Side-chain swaps in a nanobody against an Actinomycetes response regulatory domain

The target is a response regulatory domain-containing protein from Actinomycetes.

Target sequence: MTNVLVLGRERHLVDASIAIITENGFQAIGVTRDEEAFALLDTGQFAAVLVGSGVEFASRPPVKRHAAPHGTVVLEARRVPMQTVQEHVRDEIVPQLRQL

Starting nanobody, numbered sequentially along the chain: EVQLVESGGGLVQAGGSLRLSCAASGFSVIEHVVGWYRQAPGKQRVVVASINIRGITTYANSVKGRFTISRDNAKNTVYLQMNSLKPEDTAVYYCARTELYGGKLYDSWGQGTQVTVSS

A model of the two together, with the target as the first chain:
Amino acid sequence: MTNVLVLGRERHLVDASIAIITENGFQAIGVTRDEEAFALLDTGQFAAVLVGSGVEFASRPPVKRHAAPHGTVVLEARRVPMQTVQEHVRDEIVPQLRQL
Amino acid sequence: EVQLVESGGGLVQAGGSLRLSCAASGFSVIEHVVGWYRQAPGKQRVVVASINIRGITTYANSVKGRFTISRDNAKNTVYLQMNSLKPEDTAVYYCARTELYGGKLYDSWGQGTQVTVSS
């Protein structure tokens, strides 16, 4: 079972991402704070963590450090002009999740 | 119904070895994260080792190099091989399955097996 952690700063964008991810047959948890993400990553439950484009550069190395021991793949969302969050997740993130 | 049943505990001299087994029913051990935990007298239950669905293992620093977690899909069983045992490894050992459902993590626990390491 492929579980996905979503880390973002804006709750409505995290929730939108979760909706698409779960619609496509995965389980997900969304958080907005780094310490919550670290605790969840440390459980080893997640095949992937999706890091929203709004997450600060300084937060990304610690996310990778907490993900690496468990083989959790770090997926970094990109800001794409003309693309909604839902479109980005559906078209670019979900295909990567299917390959896990 | 999910069940986990630990076995293989006992009394062993320091430097010895034991192999714990966690026989699972109601779920597949390769489809969930399964971990070994221990609780020493007067202390909180802490994680010792885990194995995730991709087969990647993690260990507490205090047991690295001495303990090995593994699983056997055909027997639906998770093992903890414990080598170079020390008196401080004395504890009740539990296996647990963690499941993500509805955005929340849930644990299912076995009843535990006692490991006692004598000097």
């Amino acid at each position: 079972m492929t579980n996905v952690l979503v880390l973002g700063r804006e709750r409505h964008l995290v929730d939108a991402s979760i909706a698409i991810i779960t619609e496509n047959g995965f389980q997900a948890i969304g958080v907005t704070r780094d310490e919550e993400a670290f605790a969840l990553l440390d459980t080893g439950q997640f095949a992937a963590v999706l890091v929203g484009s709004g997450v600060e550069f300084a937060s990304r190395p610690p996310v990778k450090r907490h993900a690496a021991p468990h083989g959790t793949v770090v997926l970094e969302a990109r800001r794409v002009p003309m693309q909604t969050v839902q479109e980005h997740v559906r078209d670019e993130i979900v295909p990567q999740l299917r390959q896990l | 119904e999910v069940q986990l049943v630990e076995s293989g505990g006992g009394l062993v001299q320091a430097g010895g070895s034991l192999r714990l087994s966690c026989a699972a029913s109601g779920f597949s051990v390769i489809e969930h994260v399964v971990g070994w935990y221990r609780q020493a007298p007067g202390k909180q239950r802490v994680v010792v080792a885990s194995i995730n669905i991709r087969g990647i293992t993690t260990y507490a620093n205090s047991v690295k190099g001495r303990f090995t977690i593994s699983r056997d899909n055909a027997k639906n069983t998770v093992y903890l091989q414990m080598n170079s045992l020390k008196p401080e490894d004395t504890a009740v050992y539990y296996c647990a399955r963690t499941e993500l459902y509805g955005g929340k993590l849930y644990d299912s626990w076995g009843q535990g097996t006692q490991v006692t390491v004598s000097s």

All structures and binding outcomes described here are computed predictions, with no measured affinities behind them.

1. The first design makes two swaps in the binder's CDR3, T98Q and L105D. Both original residues rest against target Q45, and L105 also meets target I29. Predicted binding is far weaker, and no reliable binding geometry emerges. A carboxylate beside the nonpolar I29 is a plausible cause, although its effect cannot be separated from that of the longer side chain at 98.

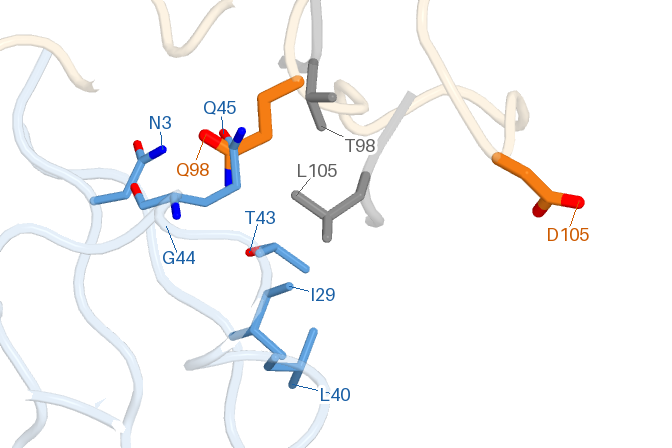
T98Q and L105D laid onto the earlier pose near target I29 and Q45, with old side chains gray, new ones orange and target residues blue. Here and below, any dashes link polar atoms that lie close in one sampled model; only those that persist from model to model count as bonds in the text.

2. L100P replaces the CDR3 leucine that lies across target N3, Q27, A28 and I29. The design comes out far behind in the prediction and cannot be placed with confidence. Proline probably covers this strand surface poorly while also restricting the loop's backbone.

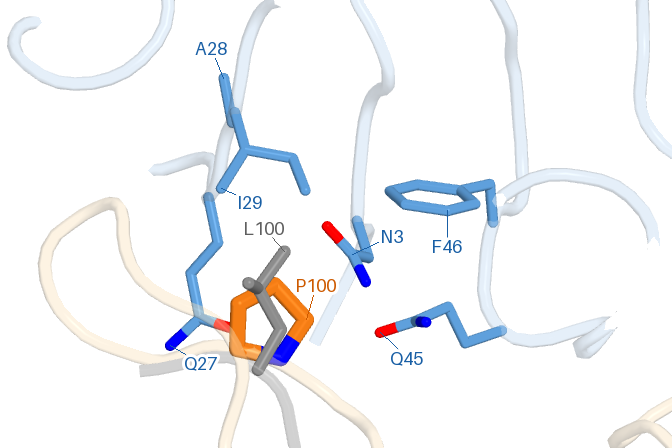
L100P beside target N3, Q27, A28 and I29.

3. V33S in CDR1 and T98I in CDR3 alter two residues that pack against target Q45. The pair is predicted to be strongly deleterious, leaving the complex ill defined. Shrinking one neighbour of Q45 while enlarging another may spoil the fit around it.

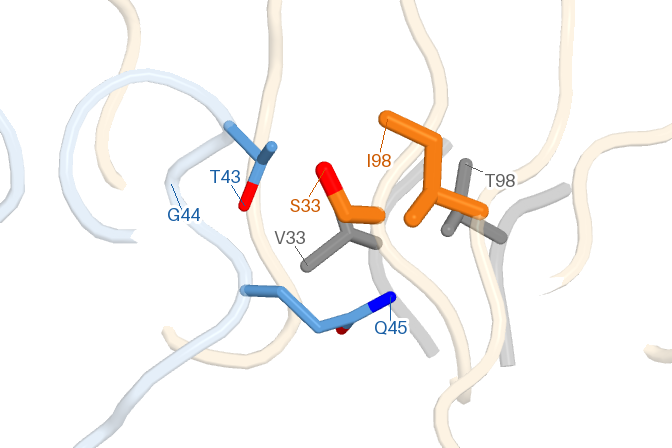
V33S and T98I near target T43, G44 and Q45.

4. I56Y puts an aromatic ring in place of the CDR2 isoleucine touching target H70. This design ranks higher and becomes the parent sequence. Y56 contacts both H70 and G71, suggesting that a broad ring covers this helix end better. Elsewhere, binder N52 gains a hydrogen bond to the target G44 backbone and the binder T98 backbone gains one to target Q45, while binder R54 loses its bond to the G71 backbone.

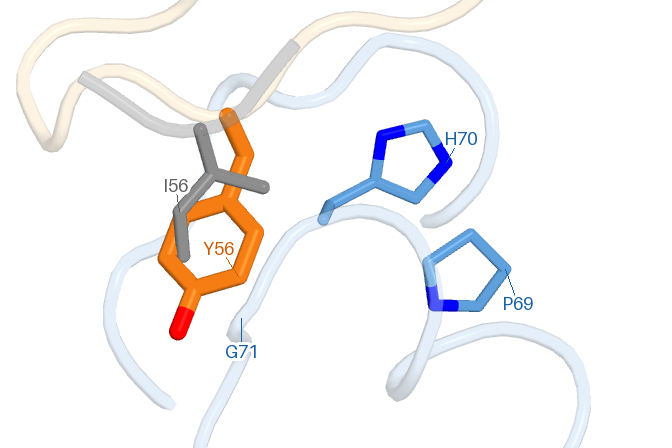
I56Y beside target P69, H70 and G71.

5. E99A shortens a CDR3 glutamate that only grazes target Q45. Predicted binding is weaker than for the new parent sequence. A99 is equally peripheral, and binder R54 even regains its bond to the target G71 backbone, so the contacts do not explain the decline.

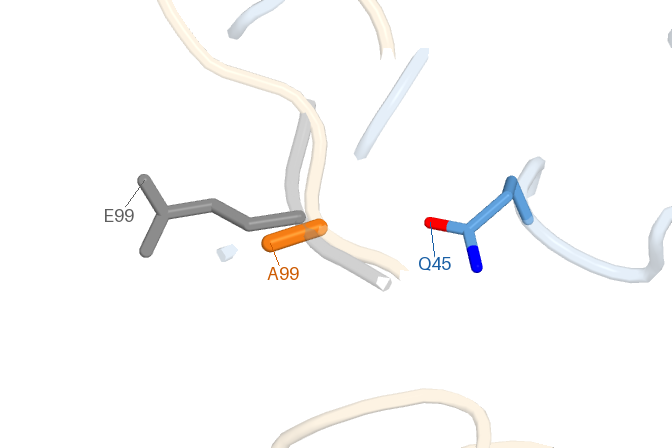
E99A near target Q45.

6. T58W enlarges a CDR2 residue lying against target H70, while L105S shortens the leucine on target I29 and Q45. The design ranks far lower and has no dependable pose. Tryptophan may be too bulky here, serine may give up useful nonpolar contact, or both may contribute.

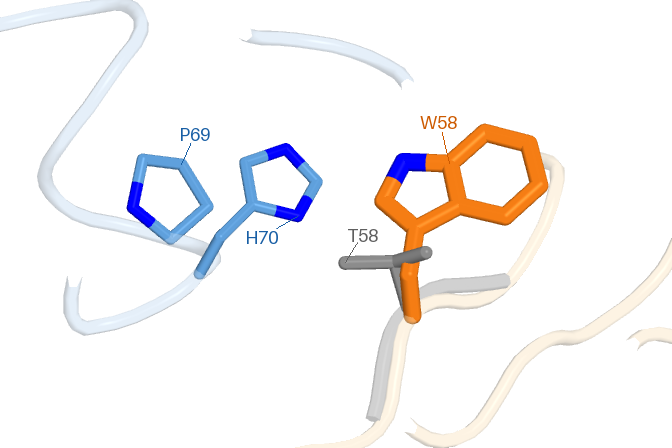
T58W laid onto the earlier pose beside target P69 and H70.

7. T98L and L100F are combined in CDR3. T98 packs against target Q45 and bonds to it through its own backbone, and L100 covers target N3, Q27, A28 and I29. The modelled interface deteriorates sharply. L98 keeps the backbone bond but packs against target T43 instead, F100 trades target A28 for F46, and binder L105 leaves I29. Disturbed packing around Q45 and I29 may be responsible, but neither swap is isolated.

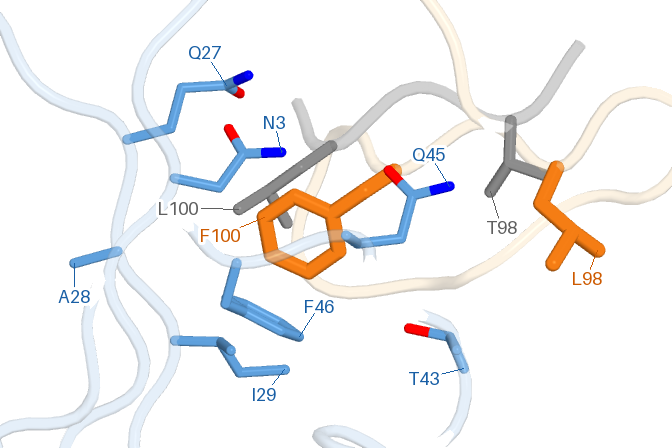
L100F and T98L among target Q27, I29, T43, Q45 and F46.

8. I53D, at a CDR2 residue that merely brushes target M1, is paired with L100F, at the leucine spanning target N3 and Q27 to I29. The design comes out ahead in the prediction, and both swaps join Y56 in the parent sequence. D53 makes only faint contact with target G44. F100 lies against target I29, Q45 and F46, a plausible seat for a nonpolar ring, and its backbone bonds to Q27. Binder R54 gains bonds to the target backbone at F46 and H70, although binder T98 and L105 lose their packing on Q45 and I29, respectively. The contrast with design 7 casts suspicion on T98L, but the gain here cannot be assigned to either swap alone.

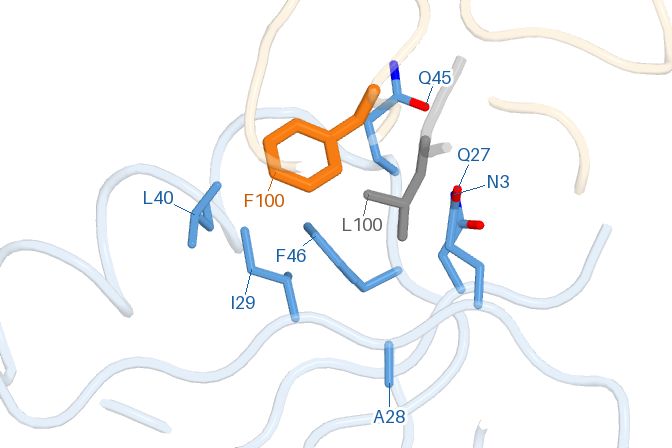
L100F among target Q27, I29, Q45 and F46.

9. Y56Q exchanges the tyrosine now covering target P69, H70 and G71 for a flexible amide. The swap is predicted to be severely deleterious, and the binder's placement becomes uncertain. Glutamine presumably cannot supply the flat surface that the ring lays over this patch.

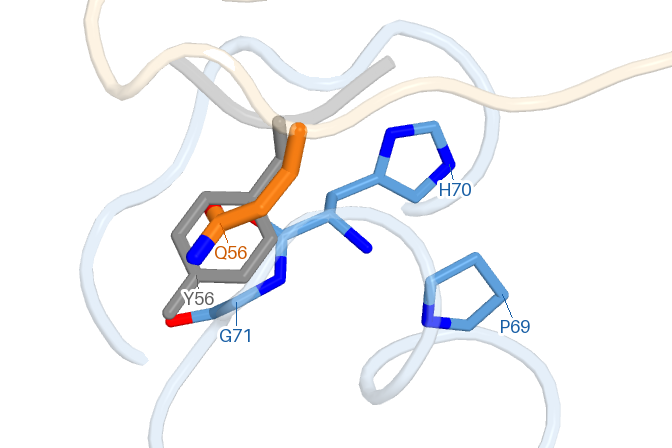
Y56Q beside target P69, H70 and G71.

10. Y101L changes a CDR3 tyrosine in glancing contact with target Q27. It is predicted to be roughly neutral, and the parent sequence is retained. L101 touches Q27 just as lightly, which suggests that this ring adds little to the interface.

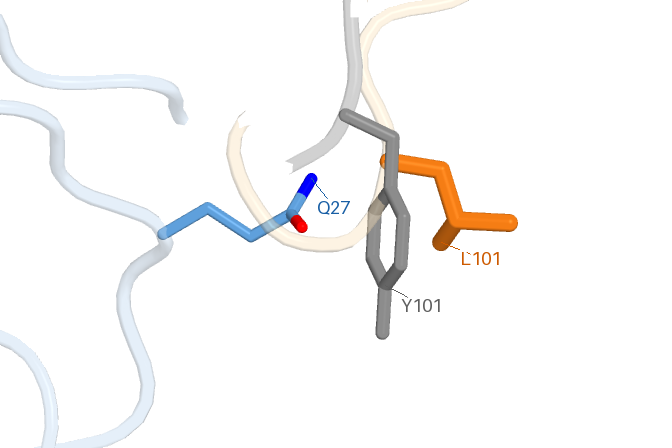
Y101L near target Q27.

11. V33N replaces the valine against target Q45, and T57V alters a CDR2 residue at the fringe of target P69. Predicted binding is much weaker. Yet N33 keeps the Q45 contact and bonds to the target backbone at T43 and G44, binder T98 adds a bond to Q45, and V57 stays marginal. The contacts offer no clear explanation, though new hydrogen bonds need not repay the cost of removing water from a polar group.

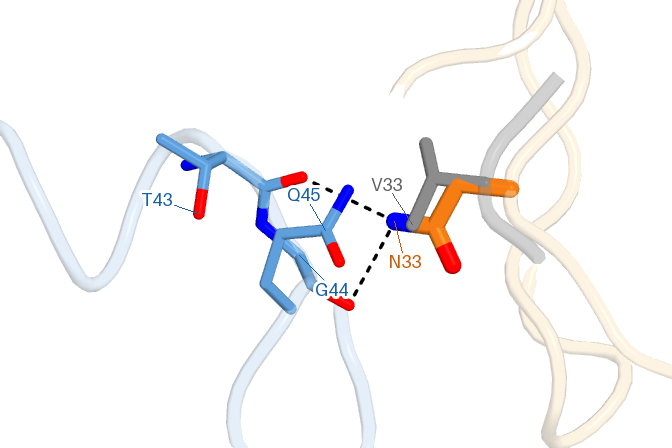
V33N beside target T43, G44 and Q45.

12. Y56T and E99T introduce threonine at the ring covering target P69, H70 and G71 and at the glutamate skimming target Q45. The design ranks lower. T56 reaches only H70, while T99 remains at the margin. Reduced coverage is a likely cause, but design 5 indicates that losing E99 may also matter.

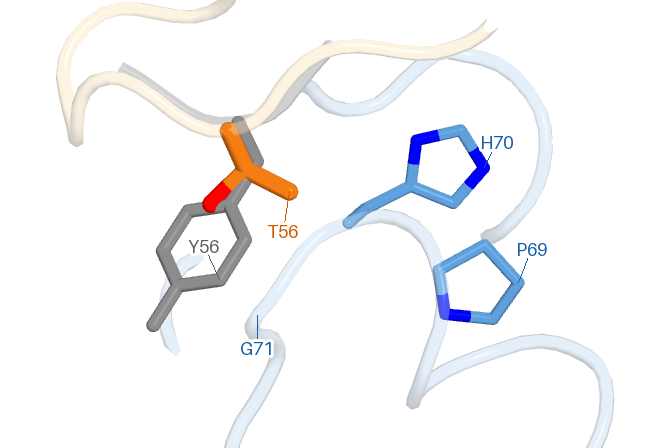
Y56T beside target P69, H70 and G71.

13. F100Y adds a hydroxyl to the residue that sits on target I29, Q45 and F46 and bonds through its backbone to Q27. The design falls far behind in the prediction. The binder adopts a different pose, with Y100 against target S53 and G54. The original site may lack room or a bonding partner for the hydroxyl.

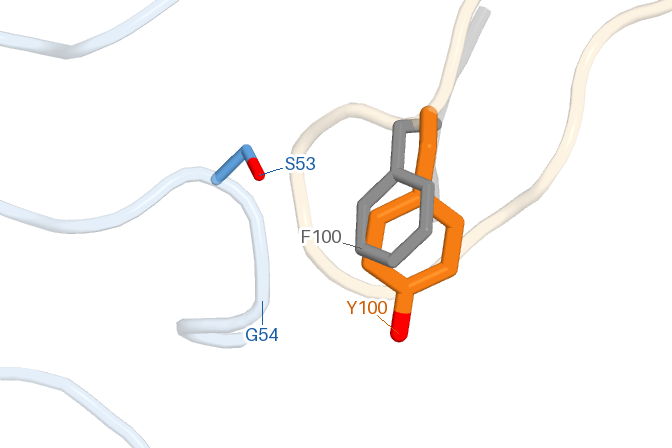
F100Y near target S53 and G54, with the old binder laid onto the new pose.

14. N52T changes the CDR2 asparagine bonded to the target backbone at G44 and H70, and G103D changes a CDR3 glycine that scarcely reaches target I29. Together they are predicted to be highly deleterious, with no trustworthy arrangement of the two chains. Threonine may be too short to bridge the two target segments, or aspartate may disturb a loop shape that relies on glycine.

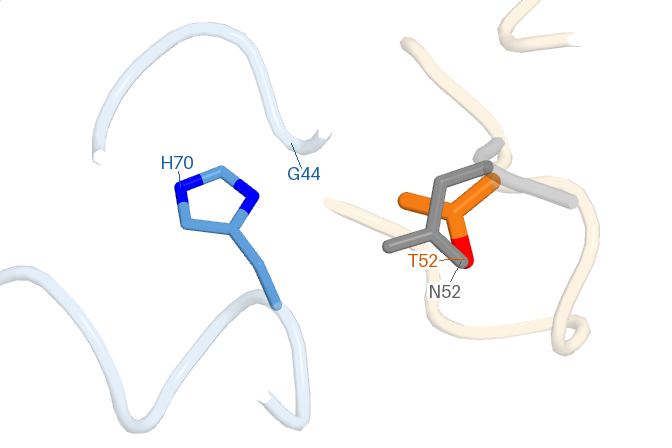
N52T laid onto the earlier pose near target G44 and H70.

15. L105I moves the branch point of a side chain that now has only slight contact with target T43. The design ranks far lower, and its docking is unresolved. So small a contact does not account for this; branching next to the backbone might alter the conformation of CDR3.

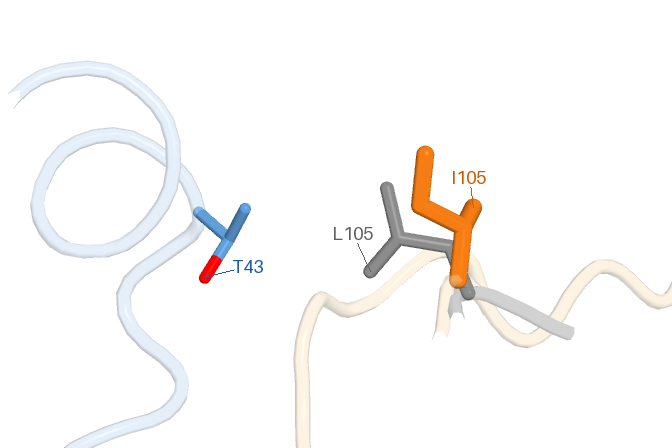
L105I laid onto the earlier pose near target T43.

16. Y56L and Y101F replace the tyrosine over target P69, H70 and G71 and the one grazing target Q27. Predicted binding is far weaker, without a credible pose. Because position 101 tolerates leucine in design 10, loss of the ring at 56 is the likelier cause.

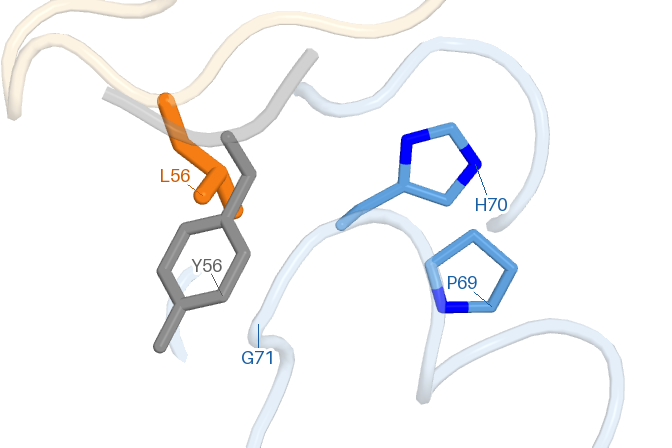
Y56L beside target P69, H70 and G71.

The best design overall is design 8, carrying I53D, I56Y and L100F. It ranks far higher than the starting nanobody, and its interface is predicted with moderate confidence.

Final sequence: EVQLVESGGGLVQAGGSLRLSCAASGFSVIEHVVGWYRQAPGKQRVVVASINDRGYTTYANSVKGRFTISRDNAKNTVYLQMNSLKPEDTAVYYCARTEFYGGKLYDSWGQGTQVTVSS

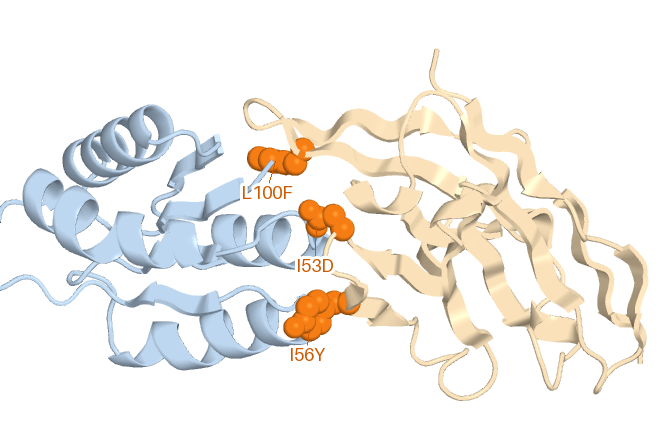
The final complex, with the target pale blue, the binder pale orange and the side chains changed by I53D, I56Y and L100F as orange spheres.

Against this target, the predictions favor two aromatic contacts combined with hydrogen bonds to the target backbone. Tyrosine at binder position 56 covers target P69, H70 and G71, supported by binder T58 on H70. Phenylalanine at binder position 100, favored in the company of D53, sits on target I29, Q45 and F46 and bonds through its backbone to Q27. Binder N52 and R54 supply the hydrogen-bond donors: both reach the target backbone at G44 and H70, and R54 also bonds to F46 and G71 and rests on A47. The compact binder residues V33 and T98 engage target Q45, by packing and by a backbone bond, respectively.

The predictions disfavor giving up the ring at binder position 56, placing proline or tyrosine at 100, and replacing E99 or L105, despite the sparse contacts of those two. Swaps at 33, 52, 57, 58, 98 and 103 appear only in losing pairs, so their individual costs remain uncertain, whereas position 101 accepts leucine with little predicted effect.